# Swapping residues in a minibinder for a Chromatiaceae 3D domain protein

The target was a 3D (Asp-Asp-Asp) domain-containing protein from Chromatiaceae.

Target sequence: MLVLSFAIISYLLFAPSKSLEVTATAYTSRVSETSGDPYTAAWNNKLTPGEKSIAVSRDLLKRGLTNGVEVKIEGLPGIYTVRDKMNKRWKRRIDIYMGNDLERAREWGKQEVVLRW

Starting binder: DLEELLDGIDELFDKMVAVYDAREESPPRPDHRLDDQFDEIKERMRERGATRDDLDELEAILDEIEEIVKELDDPELMKEVKKLKKRVKKMKQ

In silico complex, binder last:
Amino acid sequence: MLVLSFAIISYLLFAPSKSLEVTATAYTSRVSETSGDPYTAAWNNKLTPGEKSIAVSRDLLKRGLTNGVEVKIEGLPGIYTVRDKMNKRWKRRIDIYMGNDLERAREWGKQEVVLRW
Amino acid sequence: DLEELLDGIDELFDKMVAVYDAREESPPRPDHRLDDQFDEIKERMRERGATRDDLDELEAILDEIEEIVKELDDPELMKEVKKLKKRVKKMKQ
């Protein structure tokens, strides 16, 4: 005889999140000599190399991926936080912050990923 | 003539996005700032015409774009940036 357990109750408390397939690229804080502060993101967030954060295209803000929202990126370990935004011309797009690791950003390239939040 | 300049700069932003997308790369951050600044200037100029200060701000934006395009090493985009800078300078005279 099977008895409902704490695991089933815990599953119900963490009901399925929203999900969306997006295009993901990666970026760094490497500066050109004429750029502004590469560590200052949208909403005056300050980016620290090593943090798990993303920039989002503006259409995603309307879907609830707003400043401070935690996001799981399927296939990547850990939890990412929305801390930046992309210019108005991008759609269904995120940009994964990779600190100062330009090689890692280039190795990522452009991939389709599923977000959960 | 003013509208033609503004449309050219708007098209330049679109082309830059397309180049980064084709290379599977991201523009340097903060990439929304220049585009937002341009939108603000464009709105002001359409409401009251171009002032010298507005043209100075456009030239500063194009100078930053030129540095970005230099790192991209895209000769066709560089040609377009320099053409637009010349037009801004002519309008300031």

All structures and changes in binding described here were predicted by computation, and none was checked by measurement.

## Round 1: V17E and E24L

With V17E and E24L, the binder was predicted to bind far worse. Its V17, in helix 1, had rested against target R89 and W90, and its loop residue E24 against target K110. The variant could not be placed reliably, though a carboxylate plausibly suited the tryptophan surface poorly.

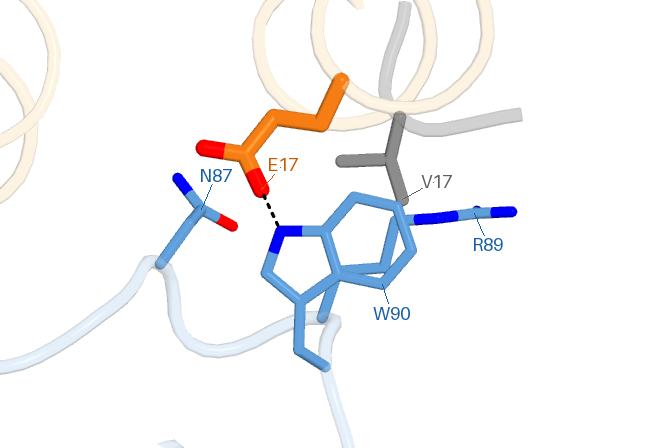
V17E near target N87, R89 and W90, with the old side chain gray, the new one orange and target residues blue. Throughout, dashed lines are the polar contacts of just the one model drawn; the description keeps to bonds found in a majority of the models.

## Round 2: E25L and D35E

Predicted affinity decreased with E25L and D35E. The loop leucine only grazed target R93, where glutamate had made no lasting contact. In helix 2, E35 kept the aspartate's salt bridge to target R89 and added a hydrogen bond to the K88 backbone, so the contacts did not explain the decline.

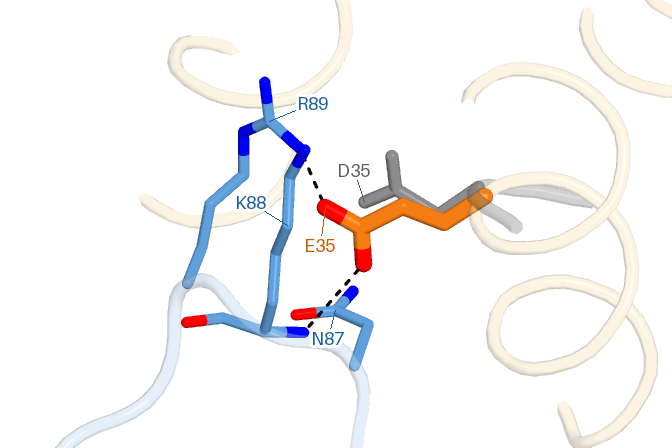
D35E with target N87, K88 and R89.

## Round 3: E25D and H32F

E25D with H32F made predicted binding much weaker. Position 25 stayed unengaged, and F32 in helix 2 lay against target N87 as histidine had. But the binder moved, its S26 losing a hydrogen bond to target A26 and its R29 leaving target Y27. A ring unable to hydrogen bond may have fitted this polar spot badly.

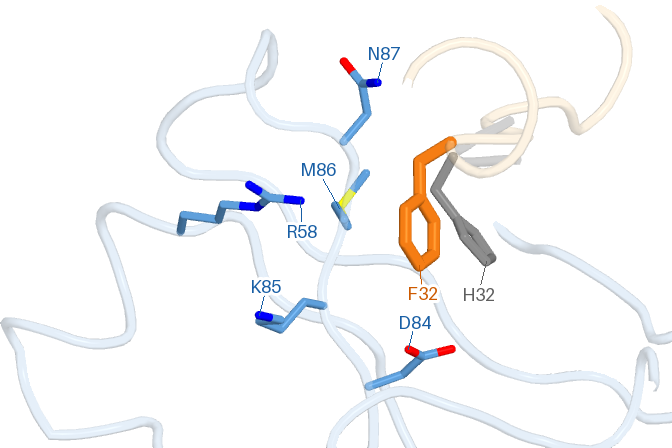
H32F with target R58, M86 and N87, the old binder superimposed on the new pose.

## Round 4: Y20F and D21E

The helix 1 swaps Y20F and D21E were expected to reduce affinity. Both residues still touched target W90, but E21 kept only the R93 salt bridge, trading the one with K110 for a backbone hydrogen bond. The binder also repositioned, again losing its hydrogen bond to target A26 and its contact with Y27.

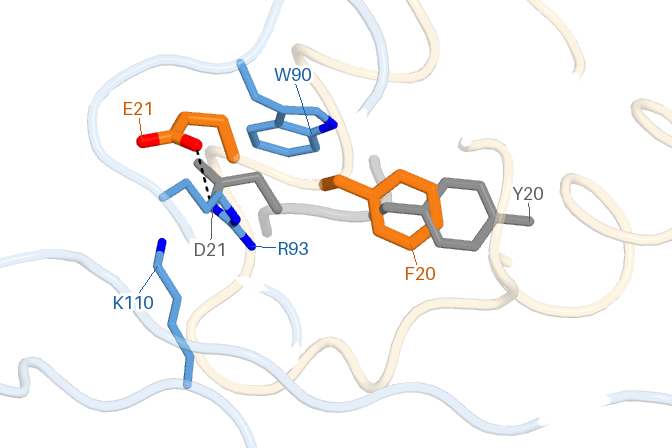
D21E and Y20F with target W90, R93 and K110.

## Round 5: E25I and S26G

The variant carrying E25I and S26G was predicted to bind better and became the working design. I25 brushed target T25 and R93, while glycine gave up the serine's hydrogen bonds to target A26 and D95. Binder P27 now reached target M86. Perhaps glycine's small size and backbone freedom let the loop settle, although the isoleucine could also have contributed.

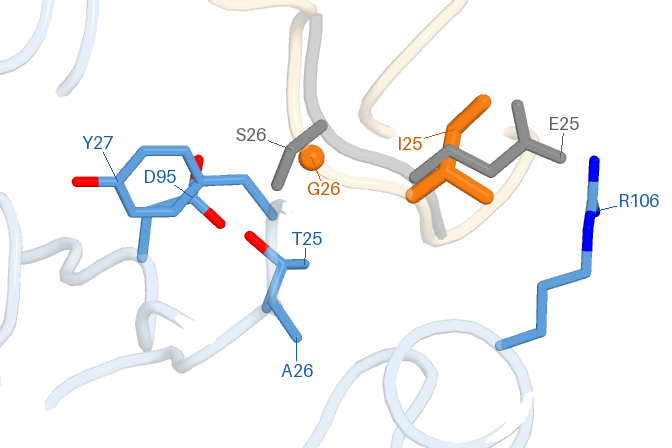
S26G and E25I with target T25, A26, D95 and R106.

## Round 6: E24M and D39E

Predicted binding was weaker after E24M and D39E. M24 still lay against target K110, and E39 in helix 2 preserved the salt bridge to target K88. The contacts offered no clear cause, though methionine removed a negative charge beside a lysine.

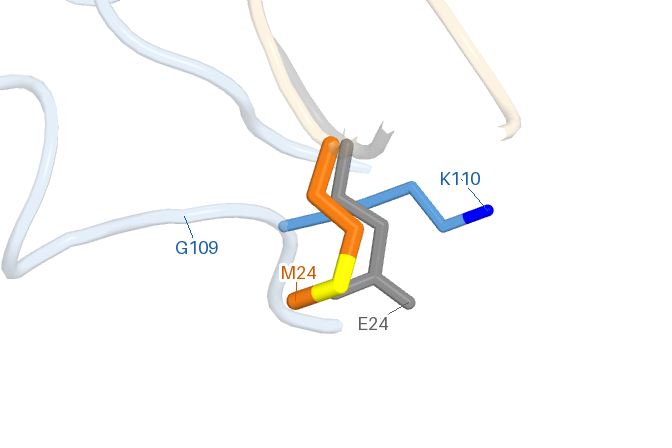
E24M with target G109 and K110.

## Round 7: G26H and H32L

G26H and H32L lowered predicted affinity. H26 touched target Y27 and hydrogen bonded to D95, while position 32 switched from target M86 to N87. The binder shifted, separating its P27 from target M86 and its R29 from Y27. The new bond may not have repaid the cost of fitting a ring into the loop.

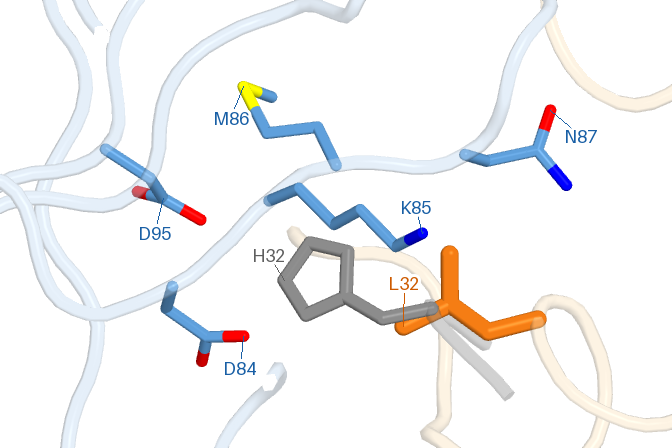
H32L with target M86, N87 and D95.

## Round 8: G26K and R29E

With G26K and R29E, the design was predicted to bind worse, although K26 formed a salt bridge with target D95. In helix 2, R29 had touched target Y27, S32 and A41, hydrogen bonded to the P38 and T40 backbone, and paired with D84. Glutamate merely skimmed target S35, and the binder moved. Reversing the charge of so well connected an arginine was a likely cause.

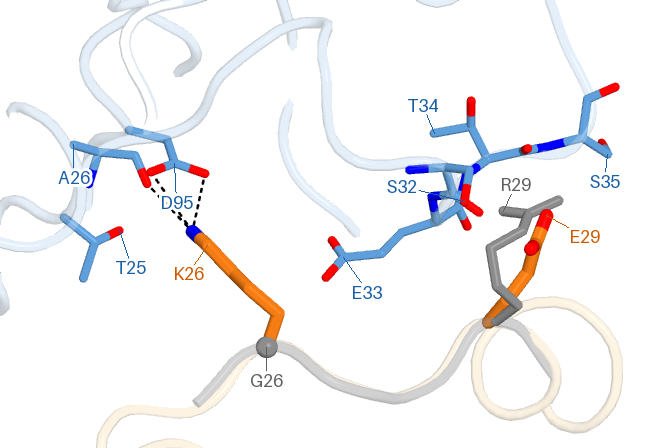
R29E and G26K with target A26, S35 and D95, the old binder superimposed on the new pose.

## Round 9: D14V and D39T

D14V and D39T were expected to reduce affinity. Each removed a salt bridge: V14 in helix 1 hardly reached target R89, and T39 offered target K88 only a hydrogen bond. This positively charged target loop probably favored acids at one or both positions.

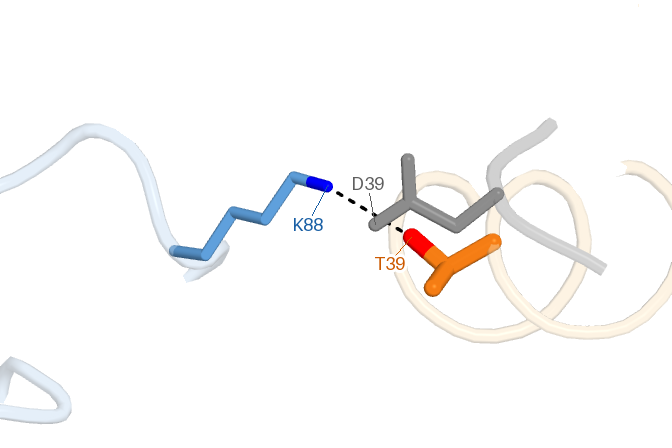
D39T with target K88.

## Round 10: F13W and D35N

Predicted affinity fell sharply with F13W and D35N. W13 in helix 1 leaned on target R89 as phenylalanine had, while N35 kept target N87 but lost K88 and the R89 salt bridge. Binder D21 also left target W90. The larger ring may have disturbed the fit, but the two effects could not be separated.

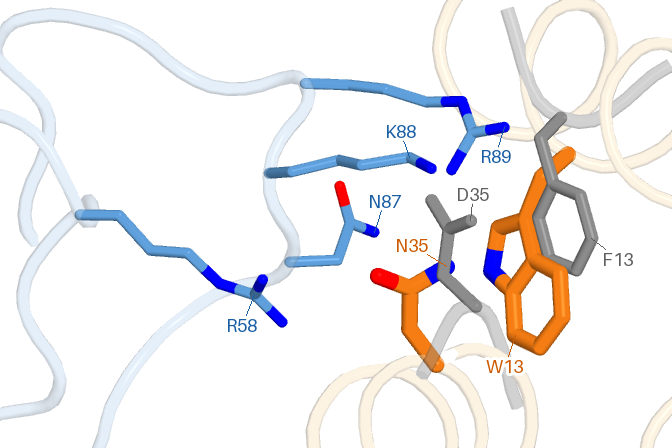
D35N and F13W with target N87, K88 and R89.

## Round 11: H32Q and R33M

H32Q and R33M gave stronger predicted binding, and both were carried forward. Q32 kept the contact with target M86 and added hydrogen bonds to the backbone and side chain of N87, a natural role for a flexible amide. M33 lost the arginine's faint contact with target S35 and G36, which made glutamine the likelier contributor.

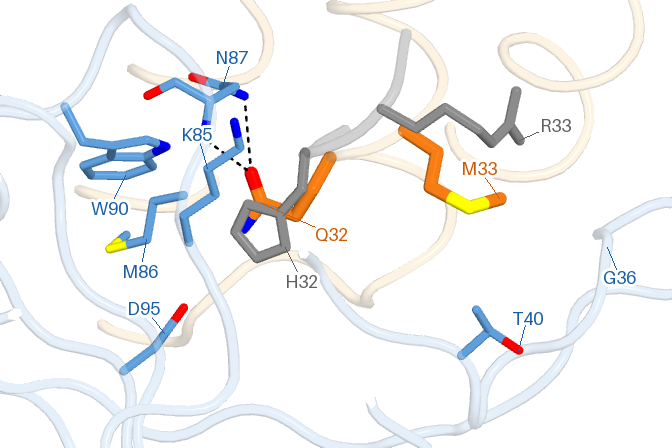
H32Q and R33M with target G36, M86 and N87.

## Round 12: D10N and E71R

The D10N and E71R variant was predicted to bind worse. In helix 1, N10 replaced a salt bridge to target R89 with a neutral hydrogen bond. In helix 3, E71 had paired with target R30, whereas arginine only brushed V31, S32 and T34. Both swaps removed an acid facing an arginine, which could account for the decline.

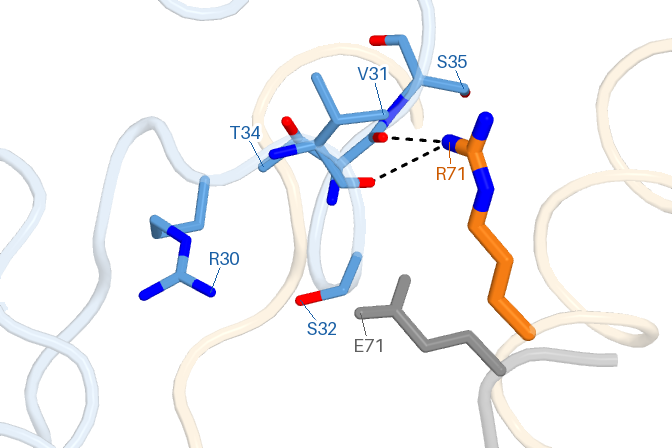
E71R with target R30, V31, S32 and T34.

## Round 13: D21Y and E24R

Predicted binding was far weaker with D21Y and E24R, and no dependable pose emerged. Binder D21 had touched target W90 and formed salt bridges with R93 and K110, while E24 lay against G109 and K110. Putting a bulky ring and a positive charge there probably combined crowding with repulsion.

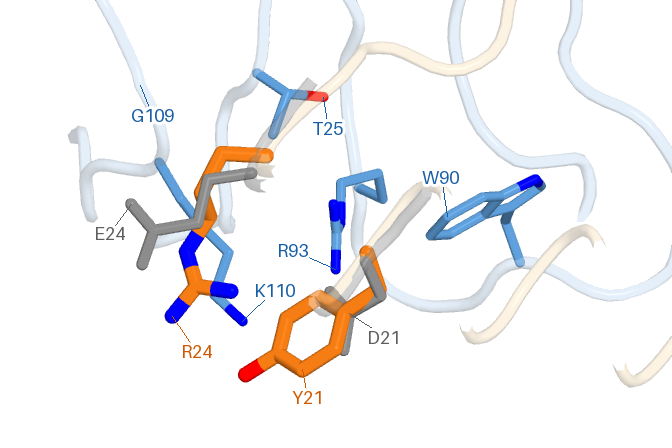
E24R and D21Y with target W90, R93 and K110, the variant superimposed on the earlier design's pose.

## Round 14: Y20H and D31Q

Y20H with D31Q decreased predicted affinity. Neither D31 nor Q31, in helix 2, held a persistent contact here. The smaller H20 lost the tyrosine's contact with target W90, suggesting that the aromatic pairing was useful.

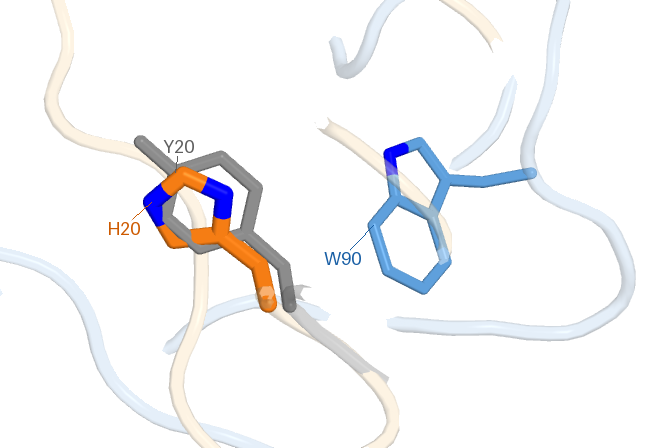
Y20H with target W90.

## Round 15: M33R and D35A

M33R and D35A were expected to enhance affinity, and the pair entered the working design. The restored R33 hydrogen bonded to the backbone of target S35. A35 kept target N87 and gave up the R89 salt bridge, so that bridge was dispensable here. Binder I25 reached target A105, R29 made a backbone hydrogen bond with target T28, and P30 met target T34. The smaller side chain may have allowed closer seating.

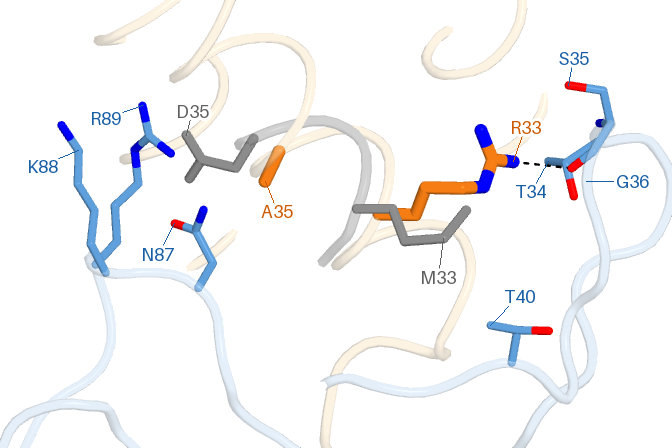
D35A and M33R with target S35, N87 and R89.

## Round 16: D10S and E71N

After D10S and E71N, the binder was predicted to bind worse. S10 lost the salt bridge to target R89, and N71 lost the glutamate's hydrogen bonds to target S32. The new contacts with target A105, T28 and T34 also disappeared. As in round 12, replacing these two acids together appeared costly.

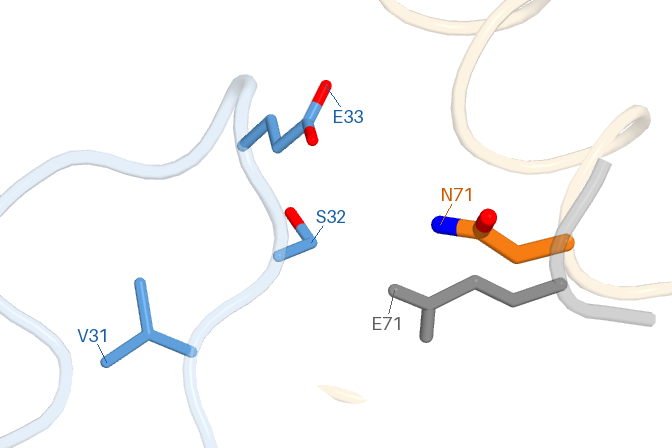
E71N with target V31, S32 and E33.

## Round 17: E24Q and F38A

Predicted affinity was essentially unchanged by E24Q and F38A, and neither was kept. Q24 held the same contacts with target G109 and K110, and F38 in helix 2 had only grazed target R89 before alanine removed that contact. Unless the effects cancelled, neither the charge at 24 nor the ring at 38 mattered much.

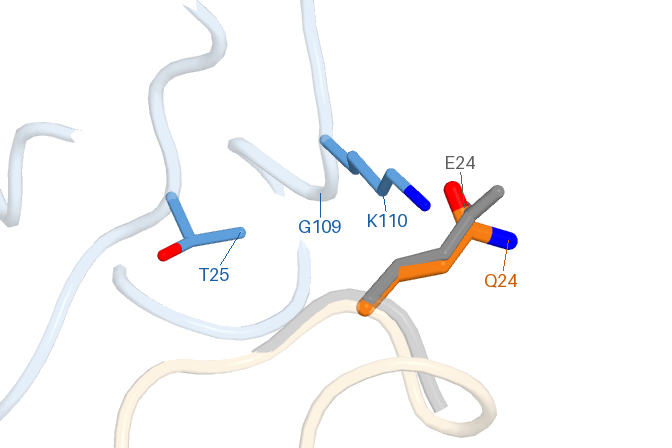
E24Q with target T25, G109 and K110.

## Round 18: E24G and Q32H

E24G and Q32H were expected to reduce affinity greatly. Glycine retained little contact with target G109 and K110, and H32 kept target M86 but lost the hydrogen bond to the N87 backbone. Binder G26 and R29 also lost backbone bonds to target A26 and T28, suggesting that the loop had come loose.

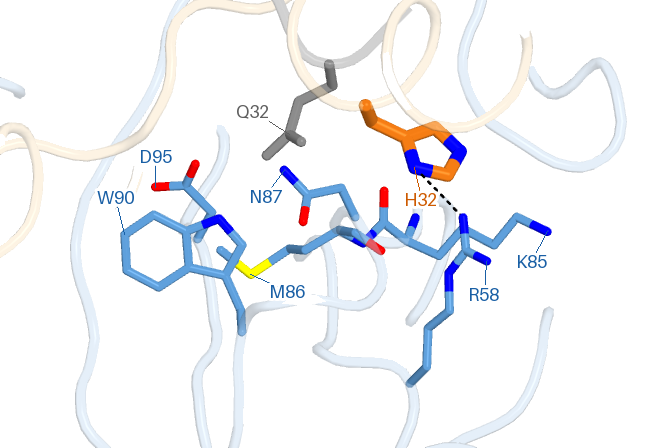
Q32H with target M86, N87 and W90.

## The best design and what the target favored

The round 15 design was the best overall. It differed from the start by E25I, S26G, H32Q and D35A, and was predicted to bind far better, with a confidently modelled interface.

Final binder: DLEELLDGIDELFDKMVAVYDAREIGPPRPDQRLADQFDEIKERMRERGATRDDLDELEAILDEIEEIVKELDDPELMKEVKKLKKRVKKMKQ

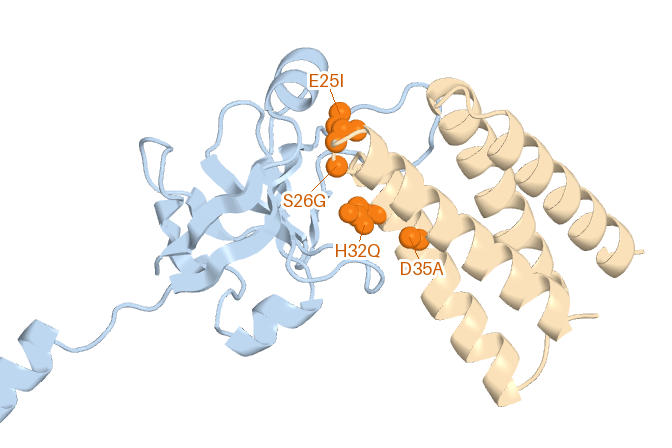
The final complex, with the target pale blue, the binder pale orange and side chains that differ from the start as orange spheres.

Since swaps came in pairs, single-position preferences remained inferences. The predictions favored acids facing the target's basic residues: binder D10, D14 and D39 at R89, D21 at R93 and K110, and D36 at R58. Binder F13, V17, Y20 and P27 supplied nonpolar and aromatic surface against target R89 and W90. Position 24 accepted glutamate or glutamine, suggesting a need for a polar side chain of that length.

In the loop and helix 2, the predictions favored a close fit: hydrophobic I25 against target A105 and R106, G26 bonding backbone to backbone with target A26, and small A35 beside target N87. Binder R29 paired with target D84, and the Q32 amide bonded to the N87 backbone. Binder R33, E64 and E71 held target S35 and S32 through hydrogen bonds.

The changes to avoid, on these predictions, were charge at 17, bulk at 21 or 26, charge reversal at 24, 29 or 71, rings or leucine at 32, and wholesale removal of the acids facing the target's basic loop. An added salt bridge or hydrogen bond was no guarantee of stronger predicted binding, especially when the binder also moved.